# Substitutions in a nanobody directed at Treponema chorismate mutase

The target was chorismate mutase from Treponema, an enzyme that converts chorismate to prephenate. The site combined a helical stretch bearing hydrophobic side chains, an exposed loop, and strands presenting arginines.

Target sequence: MNGKRLYCIRGAVCCENTKDSIQENVGLLCAKVFRENMISAESLVNIQFTVTPDLDALNPATALRHYDTGVDTSAVPLFCSQEPVVRNMLPKVVRLMVTAYLPEGTAVVPSYLNGAQVLRPDLGRGSSV

Starting nanobody (VHH) sequence: QLQLVESGGGLVQPGGSLRLSCEASGFIFTDYVEGWYRQAPGKQRELVAFIFSDGSAYYADSVKGRFTISRDNAKNTVYLQMNSLRPEDTAIYYCAAIKFDDDFALIYWGKGTPVTVSS

Here is the predicted structure of the unmutated complex.
């Protein structure tokens, strides 16, 4: 197994609804995902974000564009949607999915930060992706 | 029906302590993450702490080292011990039960207990 294949890597971060909080937290989340999965600019296909409706101060895609993650994302397509509004949904969350080429057999590492860990109590306990 | 009932709020001087309790009913307590959020006047509700069924906990940076969350699974109760209280801790404190489904979550709230820290 010496080829690459597509993988999808999930992550989430909780934020306050301010430009500074969204900028910092989205940037930290993306940097962690890139580092933990050994992502290079050439391997990135796209990054998709969702936001909860209570986070309207800054687009997460804009936040990423203006944050130095250590990986050049200037040519990577970014897409952002509003998360479905569901009664009792967790507030103030930015989610992402990174699509990238990685070596076949890679165990992808999702990241959940700044309170988003509540979304994945299964991680580190025999968890899935 | 899912219910969360908070108690233990009140008026306290800066540097003082309070212990909040939340009794849960109407669901399998160990299937949920339990937490505390707070809402100060004119501000959005914010995370204080949460605790998984195995007892591991997470804290907001603003309360680390001062607040301790714990749970008693036999009594379906979650606690928040608040020490070294400051005026900026003044808020309504809400108990929360959080059910995950893959990387989504639903959060259910108690009615809140007010905490006032002032001299």
């Amino acid at each position: 197994m010496n080829g690459k294949r597509l993988y999808c890597i999930r992550g989430a971060v909780c934020c306050e609804n301010t430009k500074d909080s969204i900028q910092e937290n989205v940037g930290l989340l993306c940097a962690k995902v890139f580092r933990e999965n050994m992502i290079s600019a050439e391997s990135l296909v796209n990054i998709q974000f969702t936001v909860t409706p209570d986070l309207d101060a800054l687009n997460p895609a804009t936040a990423l564009r203006h944050y130095d993650t250590g990986v050049d994302t200037s040519a990577v397509p970014l897409f952002c949607s509003q998360e479905p509004v569901v009664r009792n949904m967790l507030p103030k969350v930015v989610r992402l999915m990174v699509t990238a080429y990685l070596p076949e057999g890679t165990a992808v590492v999702p990241s959940y930060l700044n309170g988003a860990q509540v979304l994945r109590p299964d991680l580190g306990r025999g968890s899935s992706v | 029906q899912l219910q969360l009932v908070e108690s233990g709020g009140g008026l306290v001087q800066p540097g003082g302590s309070l212990r909040l309790s939340c009794e849960a009913s109407g669901f399998i307590f160990t299937d949920y993450v339990e937490g505390w959020y707070r809402q100060a006047p004119g501000k959005q509700r914010e995370l204080v702490a949460f605790i998984f069924s195995d007892g591991s906990a997470y804290y907001a940076d603003s309360v680390k080292g001062r607040f301790t969350i714990s749970r008693d699974n036999a009594k379906n109760t979650v606690y928040l011990q608040m020490n070294s209280l400051r005026p900026e801790d003044t808020a309504i404190y809400y108990c929360a039960a959080i059910k995950f489904d893959d990387d989504f979550a639903l959060i259910y709230w108690g009615k809140g207990t007010p905490v006032t820290v002032s001299s």

Residues were numbered sequentially along each chain, without an antibody numbering scheme. All structures and binding outcomes were computed, and no affinity measurement supported them. Each step was made on, and compared with, the best design up to that point, termed the template.

## CDR2 and CDR3 against the helical stretch

Step 1 changed binder phenylalanine 50 to tryptophan and phenylalanine 104 to aspartate. Phe50, in CDR2, had rested on target Gly115, Gln117 and Val118, while Phe104, in CDR3, had grazed target Arg95 and Leu119. The pair appeared to leave predicted affinity lower and was dropped. No reliable bound arrangement emerged, so crowding by the larger ring and loss of hydrophobic bulk at 104 remained conjectures.

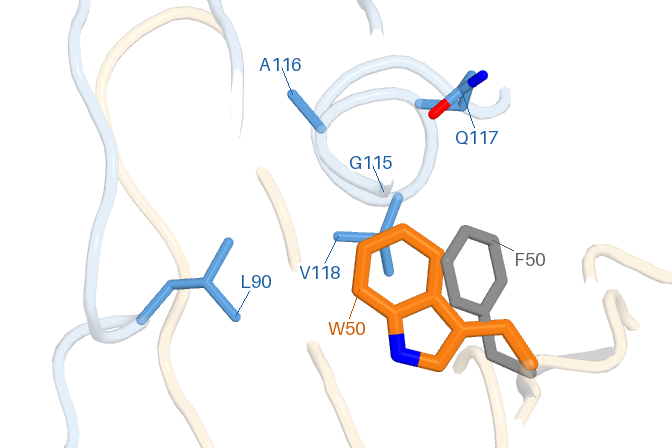
Phenylalanine 50 to tryptophan, overlaid on the template's pose, with the old side chain gray, the new one orange and target residues including Gly115, Gln117 and Val118 blue. Here and below, any dashes link polar atoms that lie close in one sampled model; the description keeps to bonds found in a majority of the models.

Step 2 changed tyrosine 58 to tryptophan in CDR2 and phenylalanine 100 to tyrosine in CDR3. The old rings had lain against target Gln117 and Pro121, respectively. With these substitutions, the template was predicted to be outperformed, and the variant replaced it. Trp58 covered target Asn114 and Gly115, and Tyr100 stayed on Pro121. Binder Leu47 and Phe52 also gained contact with target Gly115 and Arg125, respectively. Broader packing probably helped, although neither substitution could be credited alone.

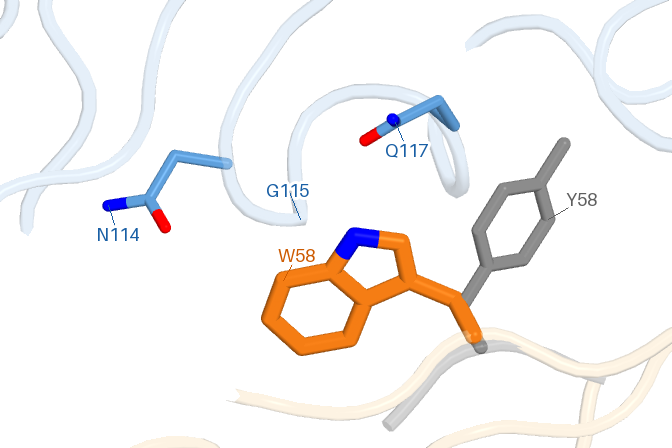
Tyrosine 58 to tryptophan, beside target Asn114, Gly115 and Gln117.

Step 3 changed tyrosine 100 to phenylalanine and leucine 106 to tyrosine, at CDR3 positions that had met target Pro121 and Asn88, respectively. Within the binder, these changes decreased computed affinity, and the template was kept. Phe100 spread over target Leu119, Arg120 and Pro121, and Tyr106 added target Met89, while binder Ile107 lost a hydrogen bond to Asn88. The extra packing brought no net benefit, and the contacts did not establish why.

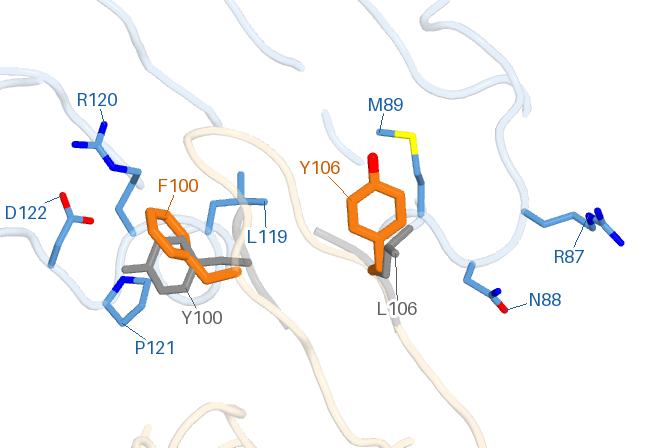
Tyrosine 100 to phenylalanine and leucine 106 to tyrosine, with target Asn88, Met89, Leu119 and Pro121.

## The target loop and the helical rim

Step 4 changed phenylalanine 104 to leucine and isoleucine 107 to serine, both in CDR3. Phe104 had lightly touched target Glu83, Arg95 and Leu119. Ile107 had paired its backbone with that of target Asn88 and leaned on target Leu90. The substitutions greatly weakened predicted binding and were rejected. The complex could not be modelled with confidence. Small, polar serine would plausibly cover Leu90 poorly, though losing the ring at 104 may also have mattered.

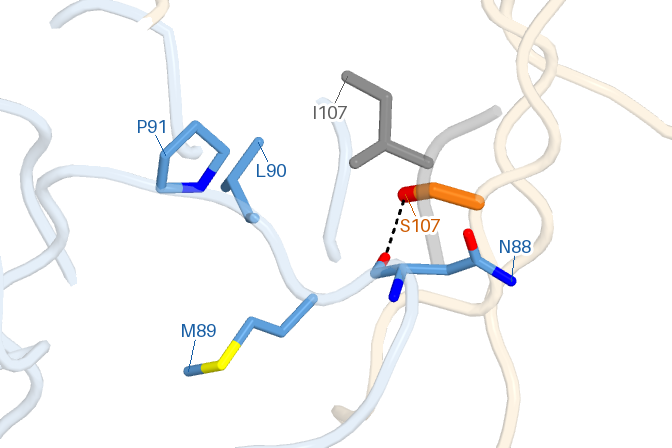
Isoleucine 107 to serine, beside target Asn88, Met89, Leu90 and Pro91.

Step 5 changed aspartate 54 to leucine and serine 56 to arginine in CDR2. Asp54 had formed a salt bridge with target Arg125, which Ser56 only skimmed. When introduced into the binder, the pair impaired modelled binding and was not retained. Leu54 found no lasting partner, and binder Phe52 lost contact with Arg125, although Arg56 hydrogen-bonded to the backbone of target Pro121. Removing a negative charge and adding a positive one beside an arginine probably outweighed that bond.

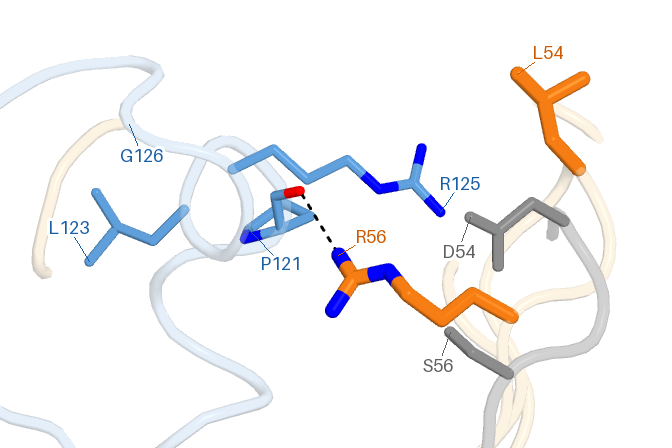
Aspartate 54 to leucine and serine 56 to arginine, near target Pro121 and Arg125.

In step 6, the binder was altered from phenylalanine 50 to tyrosine and from isoleucine 98 to proline. Both old residues had contacted target Val118, with Phe50 also reaching Gly115 and Gln117. The predicted grip was thereby loosened considerably, and the template stood. No dependable placement was obtained. Burial of a hydroxyl could have been costly, as could distortion of the CDR3 base by proline, which restricts the backbone and lacks an amide hydrogen.

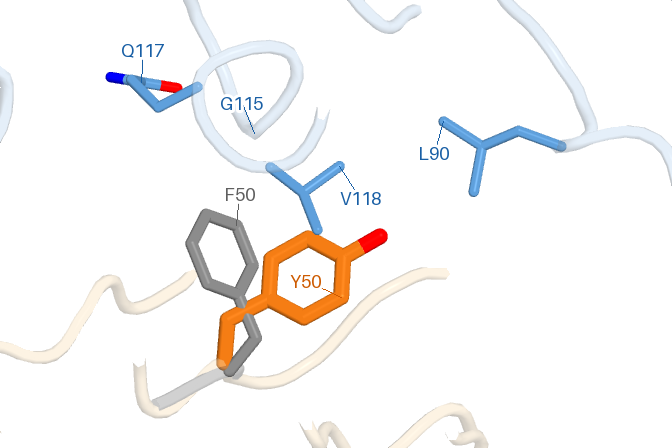
Phenylalanine 50 to tyrosine, overlaid on the template's pose, with target Leu90, Gly115, Gln117 and Val118.

## CDR3 between the loop, helix and strands

Step 7 changed only alanine 105 to lysine. The alanine had sat in light contact with target Asn88, Met89, Leu90, Arg95 and Leu119. This substitution seemed to leave computed affinity far lower and was discarded. Although no trustworthy complex resulted, the enclosed setting suggested too little room for a long side chain, whose positive charge would also have approached Arg95.

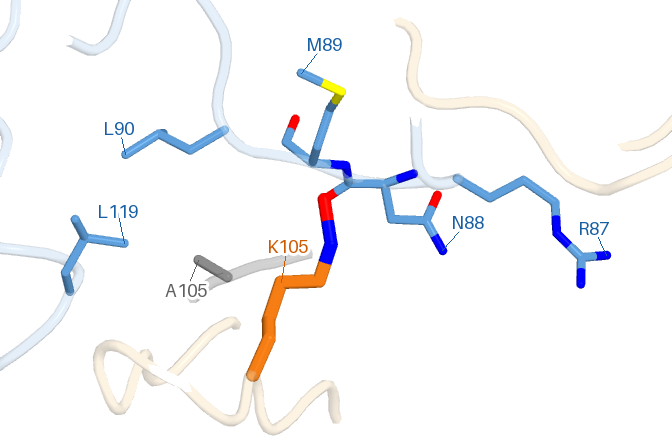
Alanine 105 to lysine, among target Asn88, Met89, Leu90 and Leu119.

Step 8 changed tyrosine 100 to tryptophan and aspartate 102 to glutamate. Tyr100 had rested on target Pro121, and Asp102 had formed a salt bridge with target Arg10. With both in place, the template was expected to remain the better binder, so it was kept. Trp100 contacted target Leu119, Arg120 and Pro121 and hydrogen-bonded to the Leu119 backbone, while Glu102 preserved the bridge. Binder Asp103, however, lost its packing against target Tyr112, suggesting that the larger residues had shifted CDR3.

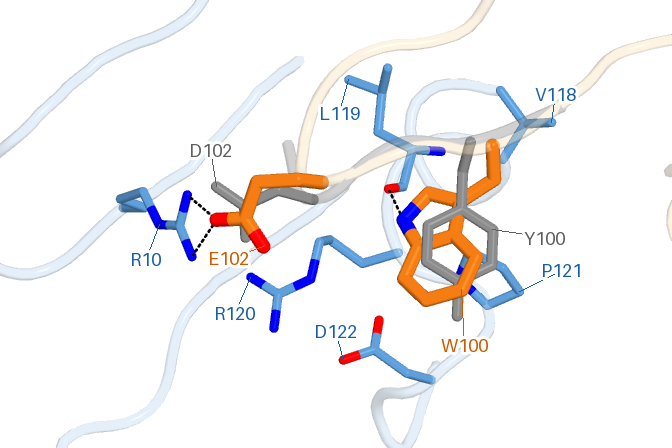
Tyrosine 100 to tryptophan and aspartate 102 to glutamate, with target Arg10, Leu119, Arg120 and Pro121.

Step 9 changed tyrosine 100 to methionine and isoleucine 107 to leucine. The former had touched target Pro121, and the latter target Asn88 and Leu90. Within the binder, the changes sharply decreased predicted affinity and were not carried forward. Met100 met target Leu119 and Pro121. Leu107 kept the backbone pairing and the Leu90 contact but lacked a further hydrogen bond to Asn88. These modest differences did not explain so large a decline.

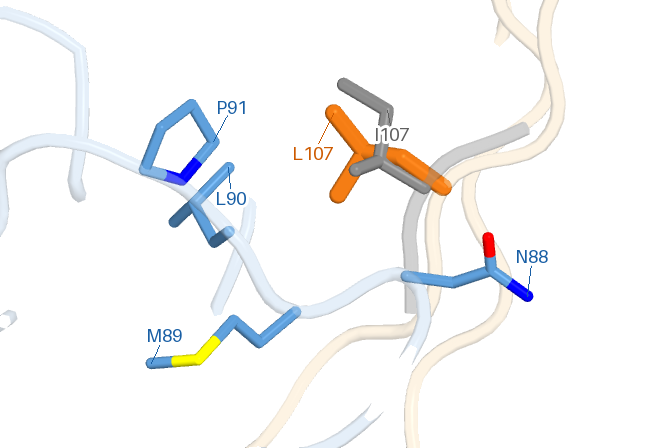
Isoleucine 107 to leucine, against the target loop from Asn88 to Pro91.

Step 10 changed aspartate 102 to glutamate and phenylalanine 104 to serine. Asp102 had paired with target Arg10, and Phe104 had brushed target Glu83, Arg95 and Leu119. The combination weakened modelled binding and was set aside. Both new residues made only marginal contact. Binder Asp103 moved its salt bridge from Arg95 to Arg10 and lost its hydrogen bond to target Tyr112. Since glutamate had preserved the Arg10 bridge in step 8, the Phe104 ring may have helped to position the neighbouring acids.

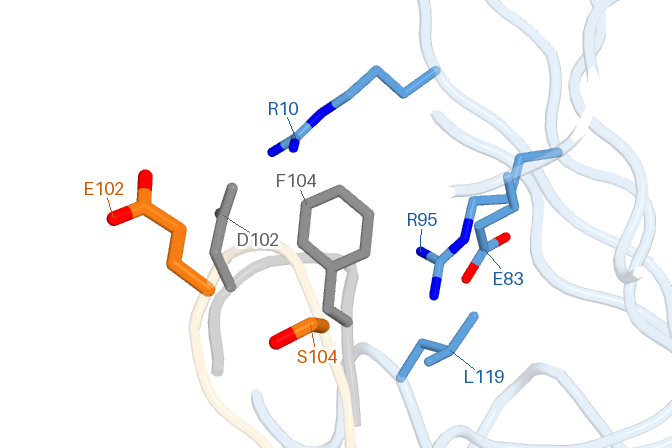
Aspartate 102 to glutamate and phenylalanine 104 to serine, with target Arg10, Glu83, Arg95 and Leu119.

Step 11 changed isoleucine 98 to valine and aspartate 103 to isoleucine. Ile98 had lain on target Val118. Asp103 had contacted target Arg10, hydrogen-bonded to target Tyr112, and held target Arg95 through a salt bridge and a backbone hydrogen bond. When introduced together, the substitutions severely impaired predicted binding, and the template stayed. Val98 still reached Val118, whereas Ile103 scarcely met Arg95. Loss of the polar network was therefore the likelier cause.

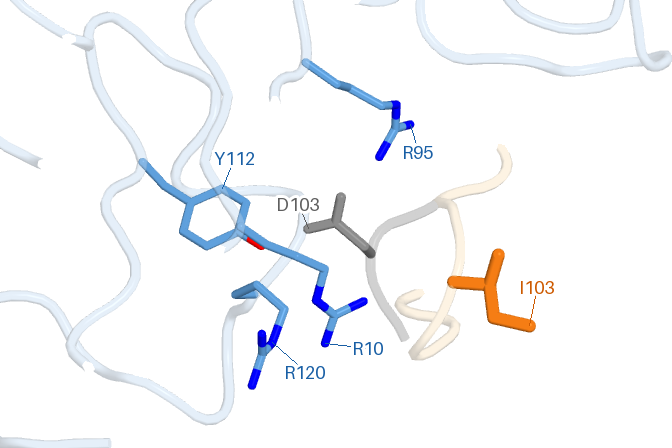
Aspartate 103 to isoleucine, among target Arg10, Arg95, Tyr112 and Arg120.

In step 12, the binder was altered from phenylalanine 104 to asparagine and from leucine 106 to isoleucine. Phe104 had bordered target Glu83, Arg95 and Leu119, and Leu106 had rested on target Asn88. The computed grip was thereby loosened, and neither change was kept. Asn104 made only faint contact. Ile106 stayed on Asn88, but that target residue lost a hydrogen bond with binder Ile107 and its contact with binder Tyr108, possibly because CDR3 sat differently along the loop.

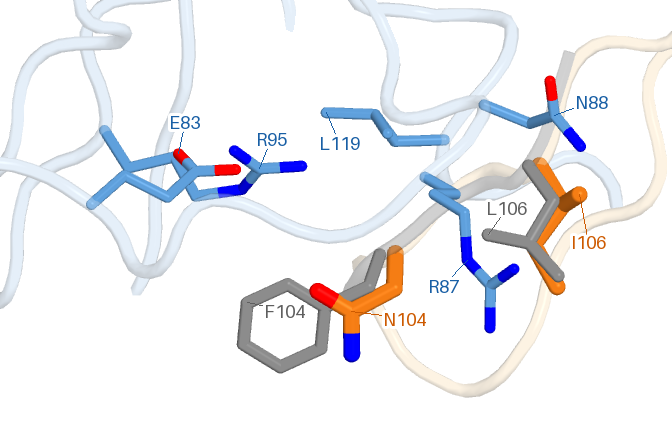
Phenylalanine 104 to asparagine and leucine 106 to isoleucine, with target Glu83, Asn88, Arg95 and Leu119.

Step 13 changed aspartate 103 to methionine alone, replacing the residue that had engaged target Arg10, Arg95 and Tyr112. This appeared to leave predicted affinity much lower, and the variant was dropped. It had no well-defined position on the target. Together with step 11, this isolated substitution implied that a hydrophobic chain could not replace a carboxylate among the arginines.

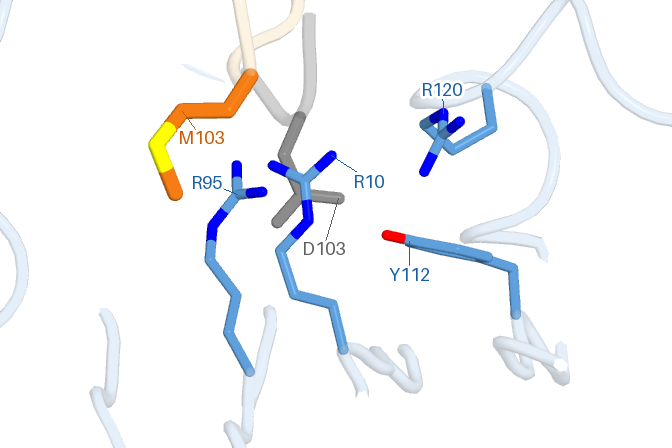
Aspartate 103 to methionine, with target Arg10, Arg95, Tyr112 and Arg120.

Step 14 changed tyrosine 100 to threonine and tyrosine 108 to proline. These rings had lain against target Pro121 and Asn88, respectively. Once both were replaced, the template was predicted to be by far the better binder and was retained. No convincing complex was available to explain the result. Threonine may have been too short to cover Pro121, or proline may have disturbed the adjacent backbone pairing with Asn88.

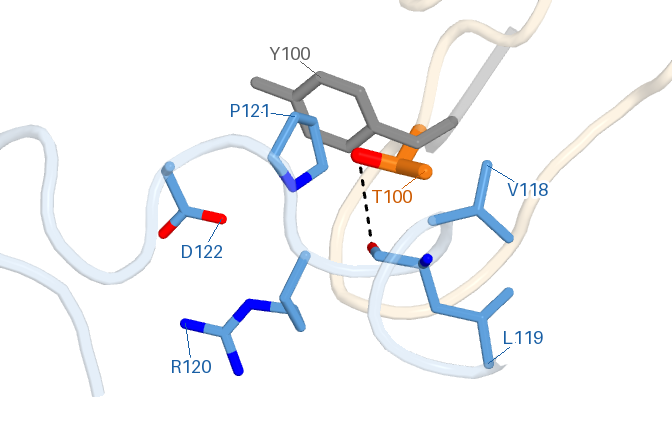
Tyrosine 100 to threonine, beside target residues Val118 to Asp122.

## Packing around target Pro121 and Leu90

Step 15 changed phenylalanine 52 to leucine in CDR2 and isoleucine 107 to valine in CDR3. Phe52 had contacted target Val118, Pro121 and Arg125, and Ile107 had engaged target Asn88 and Leu90. Within the binder, these changes increased computed affinity, and the variant became the template. Leu52 retained Pro121 and Arg125, and Val107 kept the backbone pairing and Leu90 contact. In the binder framework, Gln44 reached target Glu16, Glu46 no longer lay near that like charge, and Arg45 lost a hydrogen bond to target Lys92. Reduced repulsion may have helped. Valine also shares isoleucine's branching near the backbone, which serine and leucine lack.

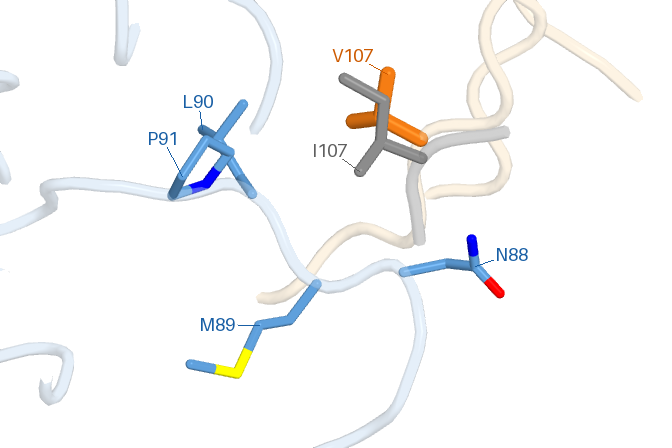
Isoleucine 107 to valine, beside target Asn88, Met89, Leu90 and Pro91.

Step 16 changed only tyrosine 100 to leucine, where the ring had rested on target Pro121. The substitution improved predicted binding and was carried forward. Leu100 contacted both target Leu119 and Pro121, while binder Asp103 exchanged its salt bridge with target Arg95 for one with Arg10 and gained contact with target Arg120. Phenylalanine, tryptophan and methionine had also reached Leu119 in poorer, doubly substituted variants, so leucine's compact shape may have mattered beyond that contact.

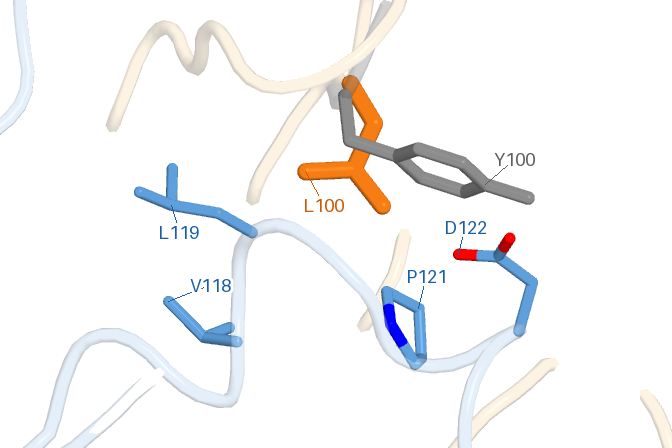
Tyrosine 100 to leucine, with target Val118, Leu119, Pro121 and Asp122.

Step 17 changed leucine 52 to tryptophan and tryptophan 58 to glutamine. In this template, the old residues had lain on target Pro121 and Gln117, respectively. When introduced into the binder, the pair greatly impaired modelled binding and was rejected. Trp52 met target Pro121, Asp122 and Arg125, and Gln58 lay at target Gly124. Binder Leu47 lost target Gly115, and binder Phe50 lost target Gln117 and Val118, suggesting that this face had slid out of its seat.

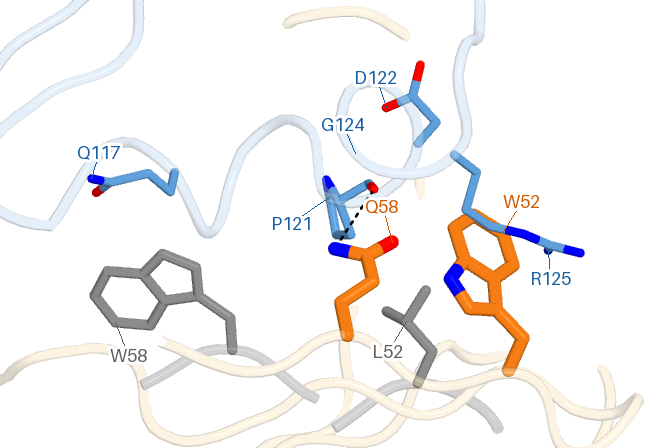
Leucine 52 to tryptophan and tryptophan 58 to glutamine, with target Gln117, Pro121, Gly124 and Arg125.

## The interface as a whole

The best design was that of step 16, which was predicted to bind far better than the start. It carried phenylalanine 52 to leucine, tyrosine 58 to tryptophan, phenylalanine 100 to leucine and isoleucine 107 to valine.

Final sequence: QLQLVESGGGLVQPGGSLRLSCEASGFIFTDYVEGWYRQAPGKQRELVAFILSDGSAWYADSVKGRFTISRDNAKNTVYLQMNSLRPEDTAIYYCAAIKLDDDFALVYWGKGTPVTVSS

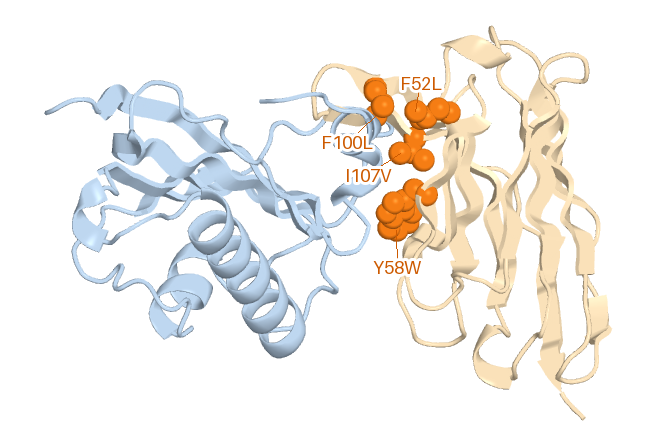
The final complex, with the target pale blue, the binder pale orange and side chains differing from the start as orange spheres.

The predictions favored hydrophobic cover for target Gln117, Val118, Leu119 and Pro121, supplied by aromatic residues at binder positions 50 and 58 and aliphatic ones at 52, 98 and 100. They favored acids facing the target arginines: binder Asp54 at Arg125, Asp102 at Arg10 and, most clearly, Asp103 among Arg10, Arg95 and Tyr112. Along the target loop, they favored a small residue at binder position 105 and a β-branched hydrophobic one at 107, whose backbones paired with target Leu90 and Asn88, respectively. Binder Phe104 finally rested on target Val86 and Met89, while binder Leu106 and Tyr108 flanked Asn88.

The clearest changes to avoid were lysine at 105 and a hydrophobic residue at 103, each tested alone. Paired substitutions argued less directly against prolines in CDR3, removal of Phe104, larger rings at 50 or 52, and positive charge near target Arg125. Overall, the predictions favored close fit and complementary charge over added bulk.